# Nanobody variants against a core-binding domain

The target was a core-binding (CB) domain-containing protein from Gammaproteobacteria.

Target sequence: MSTSSFLESIRHILRTKHYSIQTEKAYLLWIKRFIIFNQKRHPKDMGEEEASNYLTYLAVNRNVTSSTQNLALCAIVFMYKHVCERELIPS

Starting nanobody, numbered sequentially along the chain: QVQLVESGGGLVQVGGSLRLSCVVSGSFFEYARVGWYRQAPGKRREMVADISNQGTTDYAGSVKGRFTISRDNAKKTSYLQMNNVKPEDTGVYYCRLTLLSEYWGQGTQVTVSS

Backbone model:
Amino acid sequence: MSTSSFLESIRHILRTKHYSIQTEKAYLLWIKRFIIFNQKRHPKDMGEEEASNYLTYLAVNRNVTSSTQNLALCAIVFMYKHVCERELIPS
Amino acid sequence: QVQLVESGGGLVQVGGSLRLSCVVSGSFFEYARVGWYRQAPGKRREMVADISNQGTTDYAGSVKGRFTISRDNAKKTSYLQMNNVKPEDTGVYYCRLTLLSEYWGQGTQVTVSS
Repeated sequence: MSTSSFLESIRHILRTKHYSIQTEKAYLLWIKRFIIFNQKRHPKDMGEEEASNYLTYLAVNRNVTSSTQNLALCAIVFMYKHVCERELIPS
Repeated sequence: QVQLVESGGGLVQVGGSLRLSCVVSGSFFEYARVGWYRQAPGKRREMVADISNQGTTDYAGSVKGRFTISRDNAKKTSYLQMNNVKPEDTGVYYCRLTLLSEYWGQGTQVTVSS
């Protein structure tokens, strides 16, 4: 599955769950950035180490706010919970 | 490879206090949710307390006001402070860590004596 096709599947799930357009745009942006940061590896082939490394990169190298970092975390957790069928953090 | 090690269990008198610790070897601790669960003999494992990566806590009704969960990200450790313990608090206490997958410790025994 291509990155573009994968991101469209996430968009569909976000819309089905009635997320706001603002949240949809933000989640897709952060998921795309996470994938690109990891050399376009498919999320099914990544895990906690990759997520942790990206979140640390955001805080240390990009100096994002804690709220921005948490938004990225929420997007990544959403992707794994609903698209990759992993058992993730309860809502 | 992630390891969770619980400690601080033991014998405690009814009405007493005990503090449990969960030390985590994973580099992702600061981003993960931590939960404390317990299992009494012949019963299912049940949630006791939970703390998000941002410090938001949740408690089982049976322990509200008596137990306090906390975390120290620098030490990669979660604590469960157990006050005013009751016989019903007897069981094996497990630490649970979740980010993308879930991880469990091996447990620590707490026994409340009258």

All structures and effects described here were computed, not measured in an experiment.

## 1. Y31->F + Q54->R + S101->T

Predicted binding was essentially unchanged, so the starting design remained the running best. In CDR1, F31 still packed against target S52 and L55 but, lacking a hydroxyl, lost the hydrogen bonds to T56. In CDR2, R54 touched target N70 without glutamine's hydrogen bond. T101 in CDR3 added a hydrogen bond to target E48, which may have offset these losses.

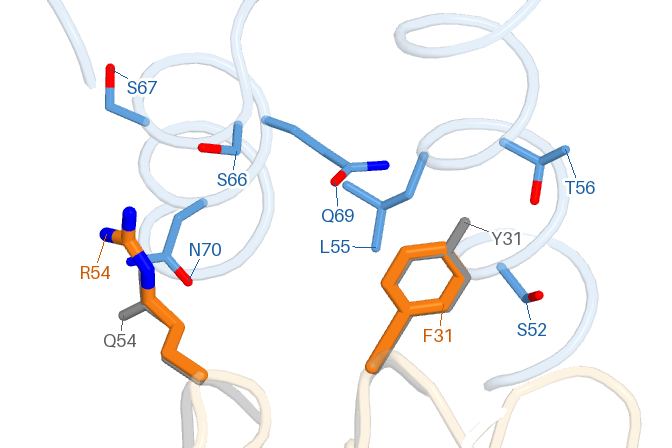
Y31->F and Q54->R near target S52, L55, T56 and N70, with old side chains gray, new ones orange and target residues blue. In every panel, a dashed line is a polar contact in that particular model; the description keeps to bonds found in a majority of the models.

## 2. F28->L + Y31->F + L100->V

This variant was a far poorer predicted binder and was dropped. It could not be placed reliably on the target. In the running best, F28 of CDR1 lay against target E48, while L100 of CDR3 nestled among target G47, E48, V77 and Y80. Both became smaller as position 31 lost its hydroxyl, so no single cause could be assigned.

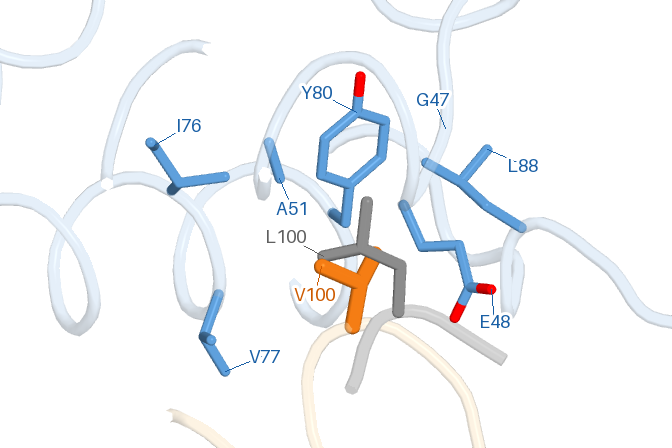
L100->V beside target G47, E48, V77 and Y80.

## 3. N53->W

The replacement was expected to help, and the variant became the running best. N53 in CDR2 had offered only a hydrogen bond to target N70. Tryptophan kept a bond to that residue and also packed against target Q69, N70 and L73. Its broad ring system probably covered helix surface that asparagine could not reach. Elsewhere, binder Q54 bonded to the backbone of target S66, and binder L99 met target L73.

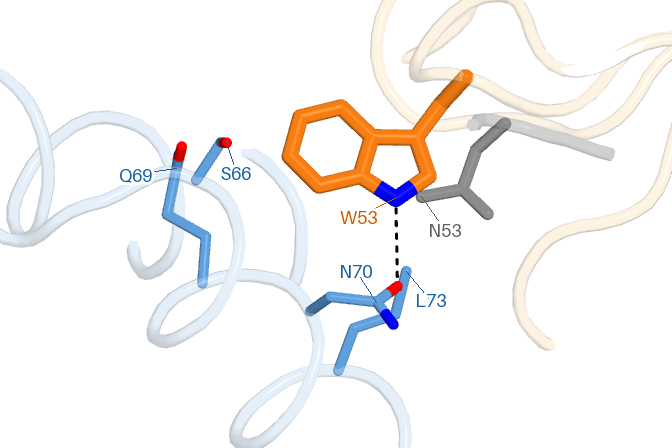
N53->W with target S66, Q69, N70 and L73.

## 4. R33->K + L100->V + S101->T

Predicted binding was sharply reduced, and none of these replacements was kept. Position 33 in CDR1 had no lasting target contact with either side chain. The shorter V100 touched target R86 but lost V77 and the backbone hydrogen bond to E48, while binder L99 came away from target L73. T101 again added a bond to target E48. Poorer filling of the nonpolar patch around V77 was a plausible cause, although valine was not tested alone.

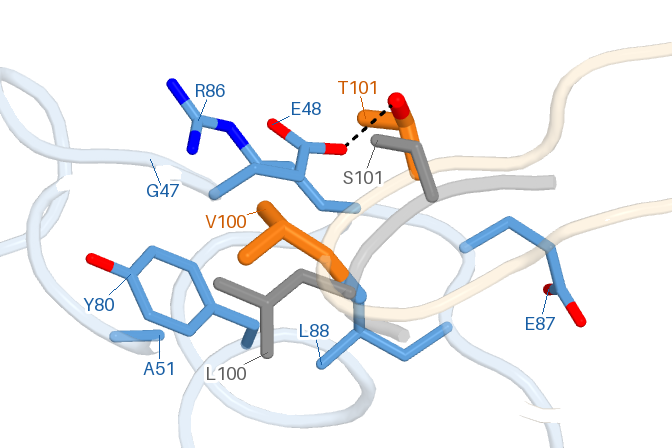
L100->V and S101->T near target G47, E48, Y80, R86 and L88.

## 5. F28->N + Q54->N + L99->Y

These replacements were expected to hurt badly and were discarded. No trustworthy binding geometry emerged. The variant removed the ring that lay on target E48 and shortened the side chain reaching target S66 and N70. It also put a larger, hydroxyl-bearing residue where L99 of CDR3 had touched target E48 and L73. Any of these could have contributed.

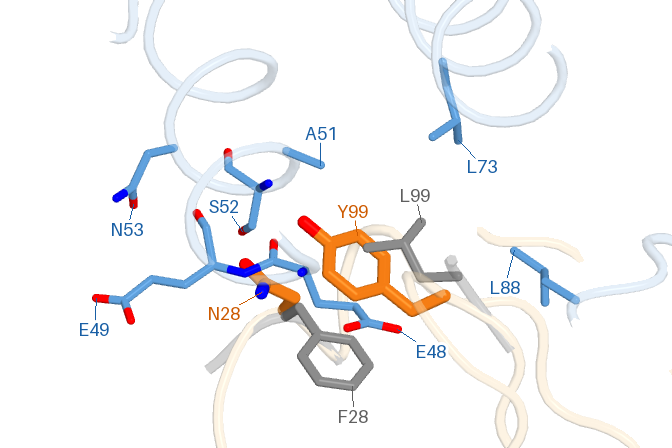
L99->Y and F28->N laid onto the earlier design's pose, near target E48, E49, S52 and L73.

## 6. S27->Y + R96->K + L99->I

The result was a much poorer predicted binder, leaving the running best in place. S27 in CDR1 had only grazed target S52, R96 in CDR3 had bonded to the backbone of target I89, and L99 had packed against target E48 and L73. Added bulk at 27 or different branching at 99 might have disturbed the fit, but the modelled complex was too uncertain to tell.

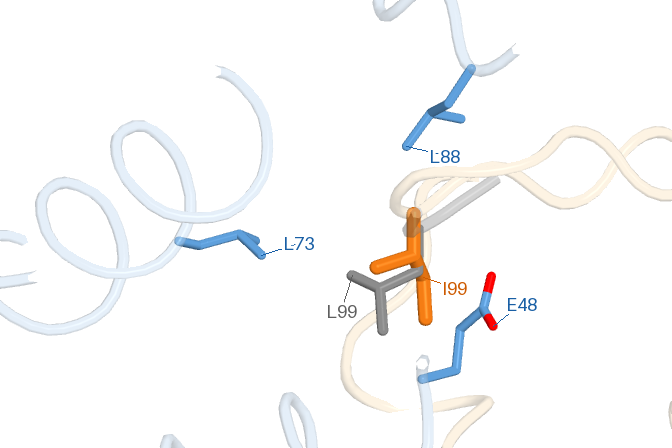
L99->I laid onto the earlier design's pose, beside target E48, L73 and L88.

## 7. F28->L

Predicted binding was greatly reduced by this replacement alone, and F28 was retained. Phenylalanine had rested against target E48, whereas the leucine variant found no dependable placement. Being hydrophobic was evidently not enough here, and a flat ring may have suited the glutamate's carbon chain better than a branched group. This replacement could also have accounted for much of the decline in variant 2.

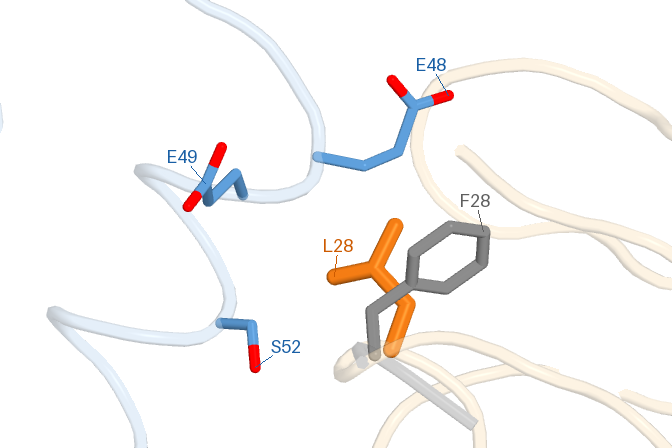
F28->L next to target E48, E49 and S52.

## 8. Y31->F + T98->S + S101->T

The combination was expected to hurt and was not carried forward. F31 again kept its packing on target S52 and L55 while giving up the hydrogen bonds to T56. In CDR3, S98 lacked threonine's methyl group and no longer touched target L88. Unlike in variant 1, T101 made only the existing backbone bond to target E48, so there seemed to be nothing to compensate for the losses.

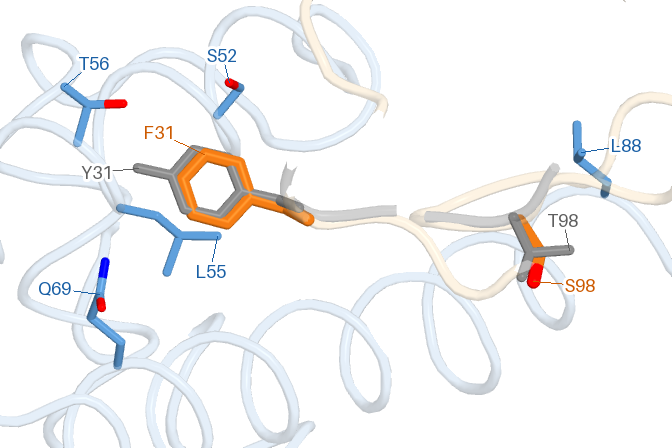
Y31->F and T98->S with target S52, L55, T56 and L88.

## 9. R96->Y

Predicted binding stayed about level, and the running best kept R96. The arginine's hydrogen bond to the backbone of target I89 disappeared, and tyrosine made no steady contact in its place. Binder W53 picked up some packing on target S66. The bond to the target's terminal loop therefore appeared dispensable.

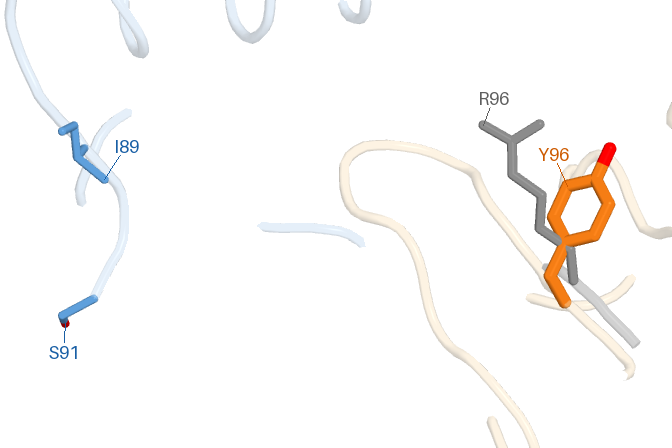
R96->Y near target I89 and S91.

## 10. F28->S

Serine gave a poorer predicted binder and was rejected. It exchanged the ring's packing on target E48 for a hydrogen bond to target S52, apparently an inadequate trade. The decline was milder than with leucine, so side-chain size alone did not explain this position. The new polar contact may have softened the loss of the ring.

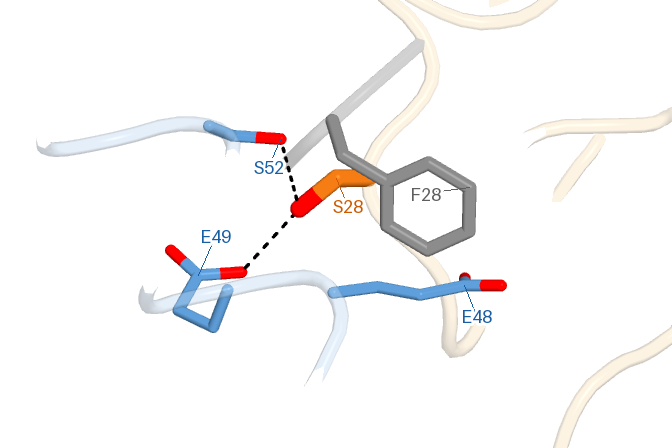
F28->S beside target E48, E49 and S52.

## 11. E30->Q + L99->F + E102->L

Predicted binding was improved, and all these replacements entered the running best. Where L99 had touched target E48 and L73, F99 also reached A51, L55 and V77, spanning a largely nonpolar surface between helices. Binder Y31 gained a hydrogen bond to target Q69 and packing on L73, although binder L100 lost its backbone bond to target E48.

Q30 in CDR1 merely brushed target T56, and L102 in CDR3 made no persistent contact. The contacts pointed to F99 as the likeliest contributor. However, removing negative charges near an acidic target surface might also have helped, especially as E102 had grazed target E87.

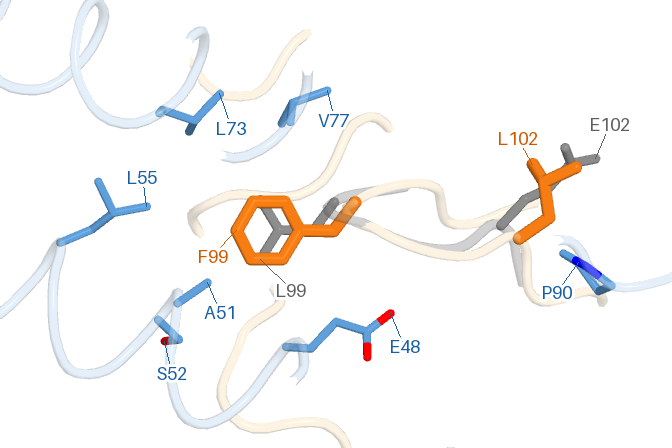
L99->F and E102->L with target E48, A51, L55, L73, V77 and P90.

## 12. F28->W + S52->N + T98->S

This variant was a better predicted binder and took over as the running best. W28 preserved the packing on target E48 and extended it to E49, consistent with a preference for a broad aromatic face there. Binder positions 52 in CDR2 and 98 in CDR3 had no steady target contact before or after, so T98 no longer had an L88 contact to lose. Binder L102 now packed on target E87. The larger ring was a reasonable explanation, but indirect effects of the other replacements remained possible.

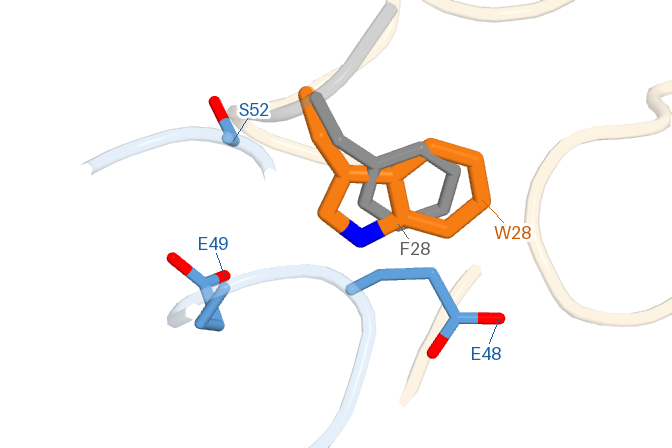
F28->W alongside target E48, E49 and S52.

## 13. Y31->L + F99->M + L100->Y

Together these were expected to hurt severely, and the running best stood. The variant had no reliable position on the target. It removed the rings at 31 and 99, both of which had packed on target L55 and L73, along with the hydroxyl of Y31. It also placed a bulkier side chain where L100 had fitted against target G47, V77 and Y80. Lost packing and crowding were both possible explanations.

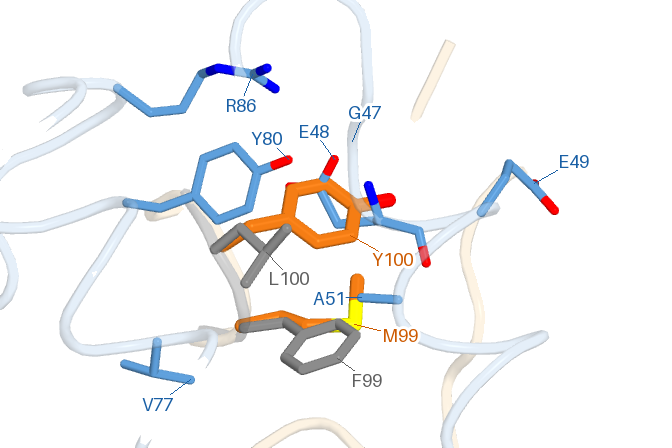
L100->Y and F99->M laid onto the earlier design's pose, near target G47, E48, A51, V77 and Y80.

## 14. W28->F + W53->H + S98->T

Predicted binding was reduced, so both tryptophans and S98 stayed. F28 touched target E48 but no longer E49. H53 preserved the hydrogen bond to target N70 and the contact with L73, but lost the packing on Q69 and N70. T98 made no steady contact. Binder S101 gained a bond to target E48, and binder L102 switched from target E87 to L88. The smaller rings probably covered too little surface, though their effects could not be separated.

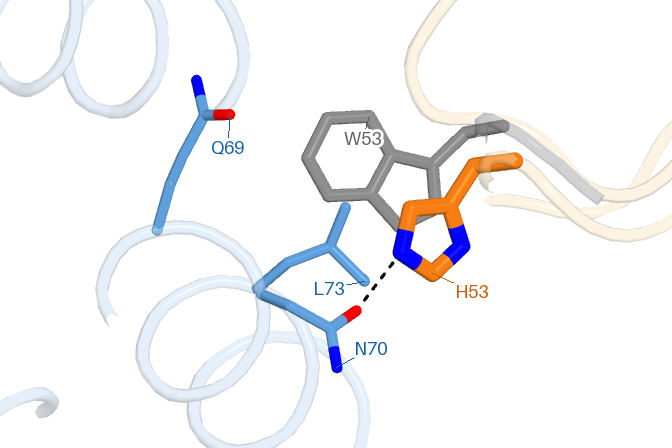
W53->H with target Q69, N70 and L73.

## 15. S27->K + Q54->K + R96->M

A far poorer predicted binder resulted, and it was set aside. In the running best, S27 hydrogen-bonded to target E49, Q54 packed on target N70, and R96 only skimmed target P90. Lysine at 27 might have seemed a natural partner for the glutamate, yet the variant gave no credible complex. The contacts did not reveal which replacement was responsible.

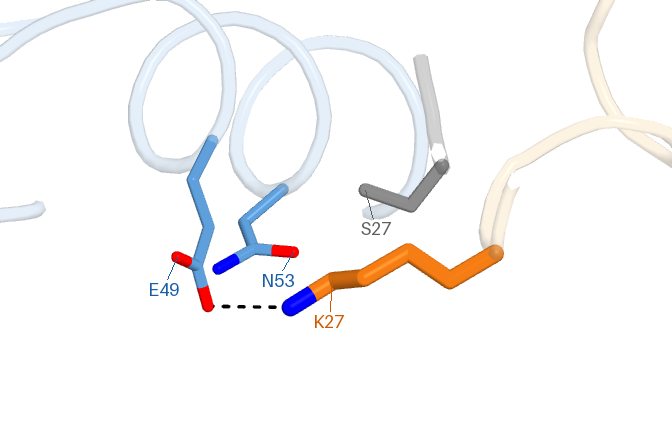
S27->K near target E49 and N53.

## 16. S101->N

This replacement left predicted binding effectively the same and was not adopted. N101 kept the backbone hydrogen bond to target E48 and added further hydrogen bonding and packing there, while binder L102 lost its contact with target E87. Extra contacts on an already well-covered glutamate seemed to bring no net benefit.

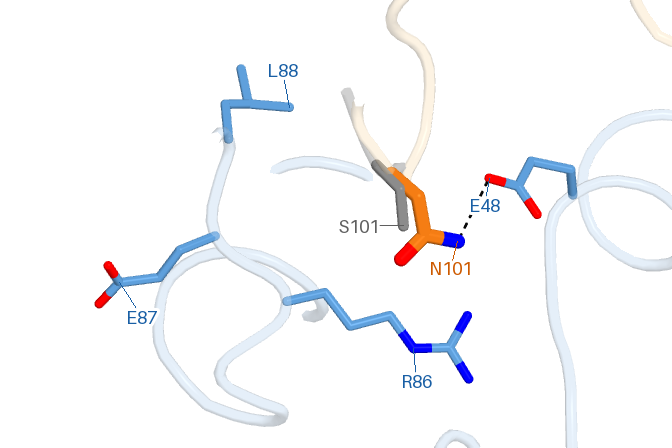
N101 from the S101->N replacement, beside target E48, R86, E87 and L88.

## 17. Y31->H + L102->F + Y103->K

Predicted binding was drastically reduced, and the variant was discarded. The nanobody shifted on the target, none of the new side chains held a steady contact, and binder F99 lost target V77. Gone were the network of Y31, the packing of L102 on target E87, and the packing and hydrogen bond of Y103 in CDR3 with target E48. Lysine formed no lasting salt bridge in exchange. Losing both tyrosines plausibly removed the anchors of the original orientation.

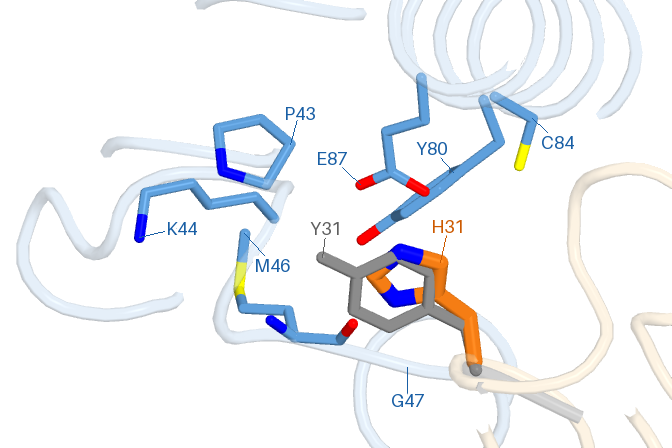
Y31->H with the old binder laid onto the new pose, near target K44, M46, G47, Y80 and E87.

## 18. Y31->Q

Glutamine was expected to hurt greatly, and Y31 was kept. The tyrosine had packed on target S52, L55 and L73 while hydrogen-bonding to Q69 and to both the side chain and backbone of T56. Glutamine can also form hydrogen bonds, but this variant could not be positioned with confidence. Since phenylalanine had preserved packing in variants 1 and 8, the six-membered ring appeared important, with the hydroxyl adding polar contacts.

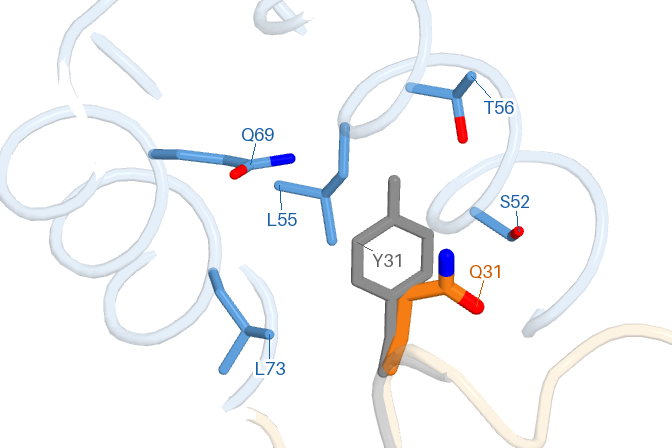
Y31->Q laid onto the earlier design's pose, with target S52, L55, T56, Q69 and L73.

## The best design

Variant 12 was the best overall, a far better predicted binder than the start, with a confidently modelled interface. It carried F28->W + E30->Q + S52->N + N53->W + T98->S + L99->F + E102->L.

Final sequence: QVQLVESGGGLVQVGGSLRLSCVVSGSWFQYARVGWYRQAPGKRREMVADINWQGTTDYAGSVKGRFTISRDNAKKTSYLQMNNVKPEDTGVYYCRLSFLSLYWGQGTQVTVSS

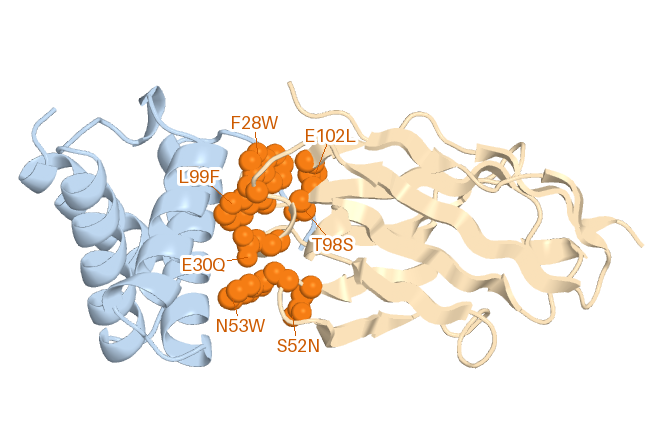
The whole final complex, with the target pale blue, the binder pale orange and side chains that differ from the start as orange spheres.

## What the predictions favored

The predictions favored broad aromatic coverage of the target's helices. That meant tryptophan at binder 53 over target Q69, N70 and L73, the only gain traced to a single replacement. It also meant tryptophan at 28 over target E48 and E49, and phenylalanine at 99 across target A51, L55, L73 and V77. Tyrosine suited 31, where it combined packing with hydrogen bonds to target T56 and Q69.

Around these, the favored design kept leucine at 100 against target V77 and Y80, Y103 and the backbone of 101 bonded to target E48, and a small serine at 27 bonded to target E49. Position 96 tolerated tyrosine, and 101 tolerated asparagine.

The clearest things to avoid were leucine or serine at 28 and glutamine at 31. Resizing L100 and placing lysine at the interface were also disfavored, though only in combination with other replacements.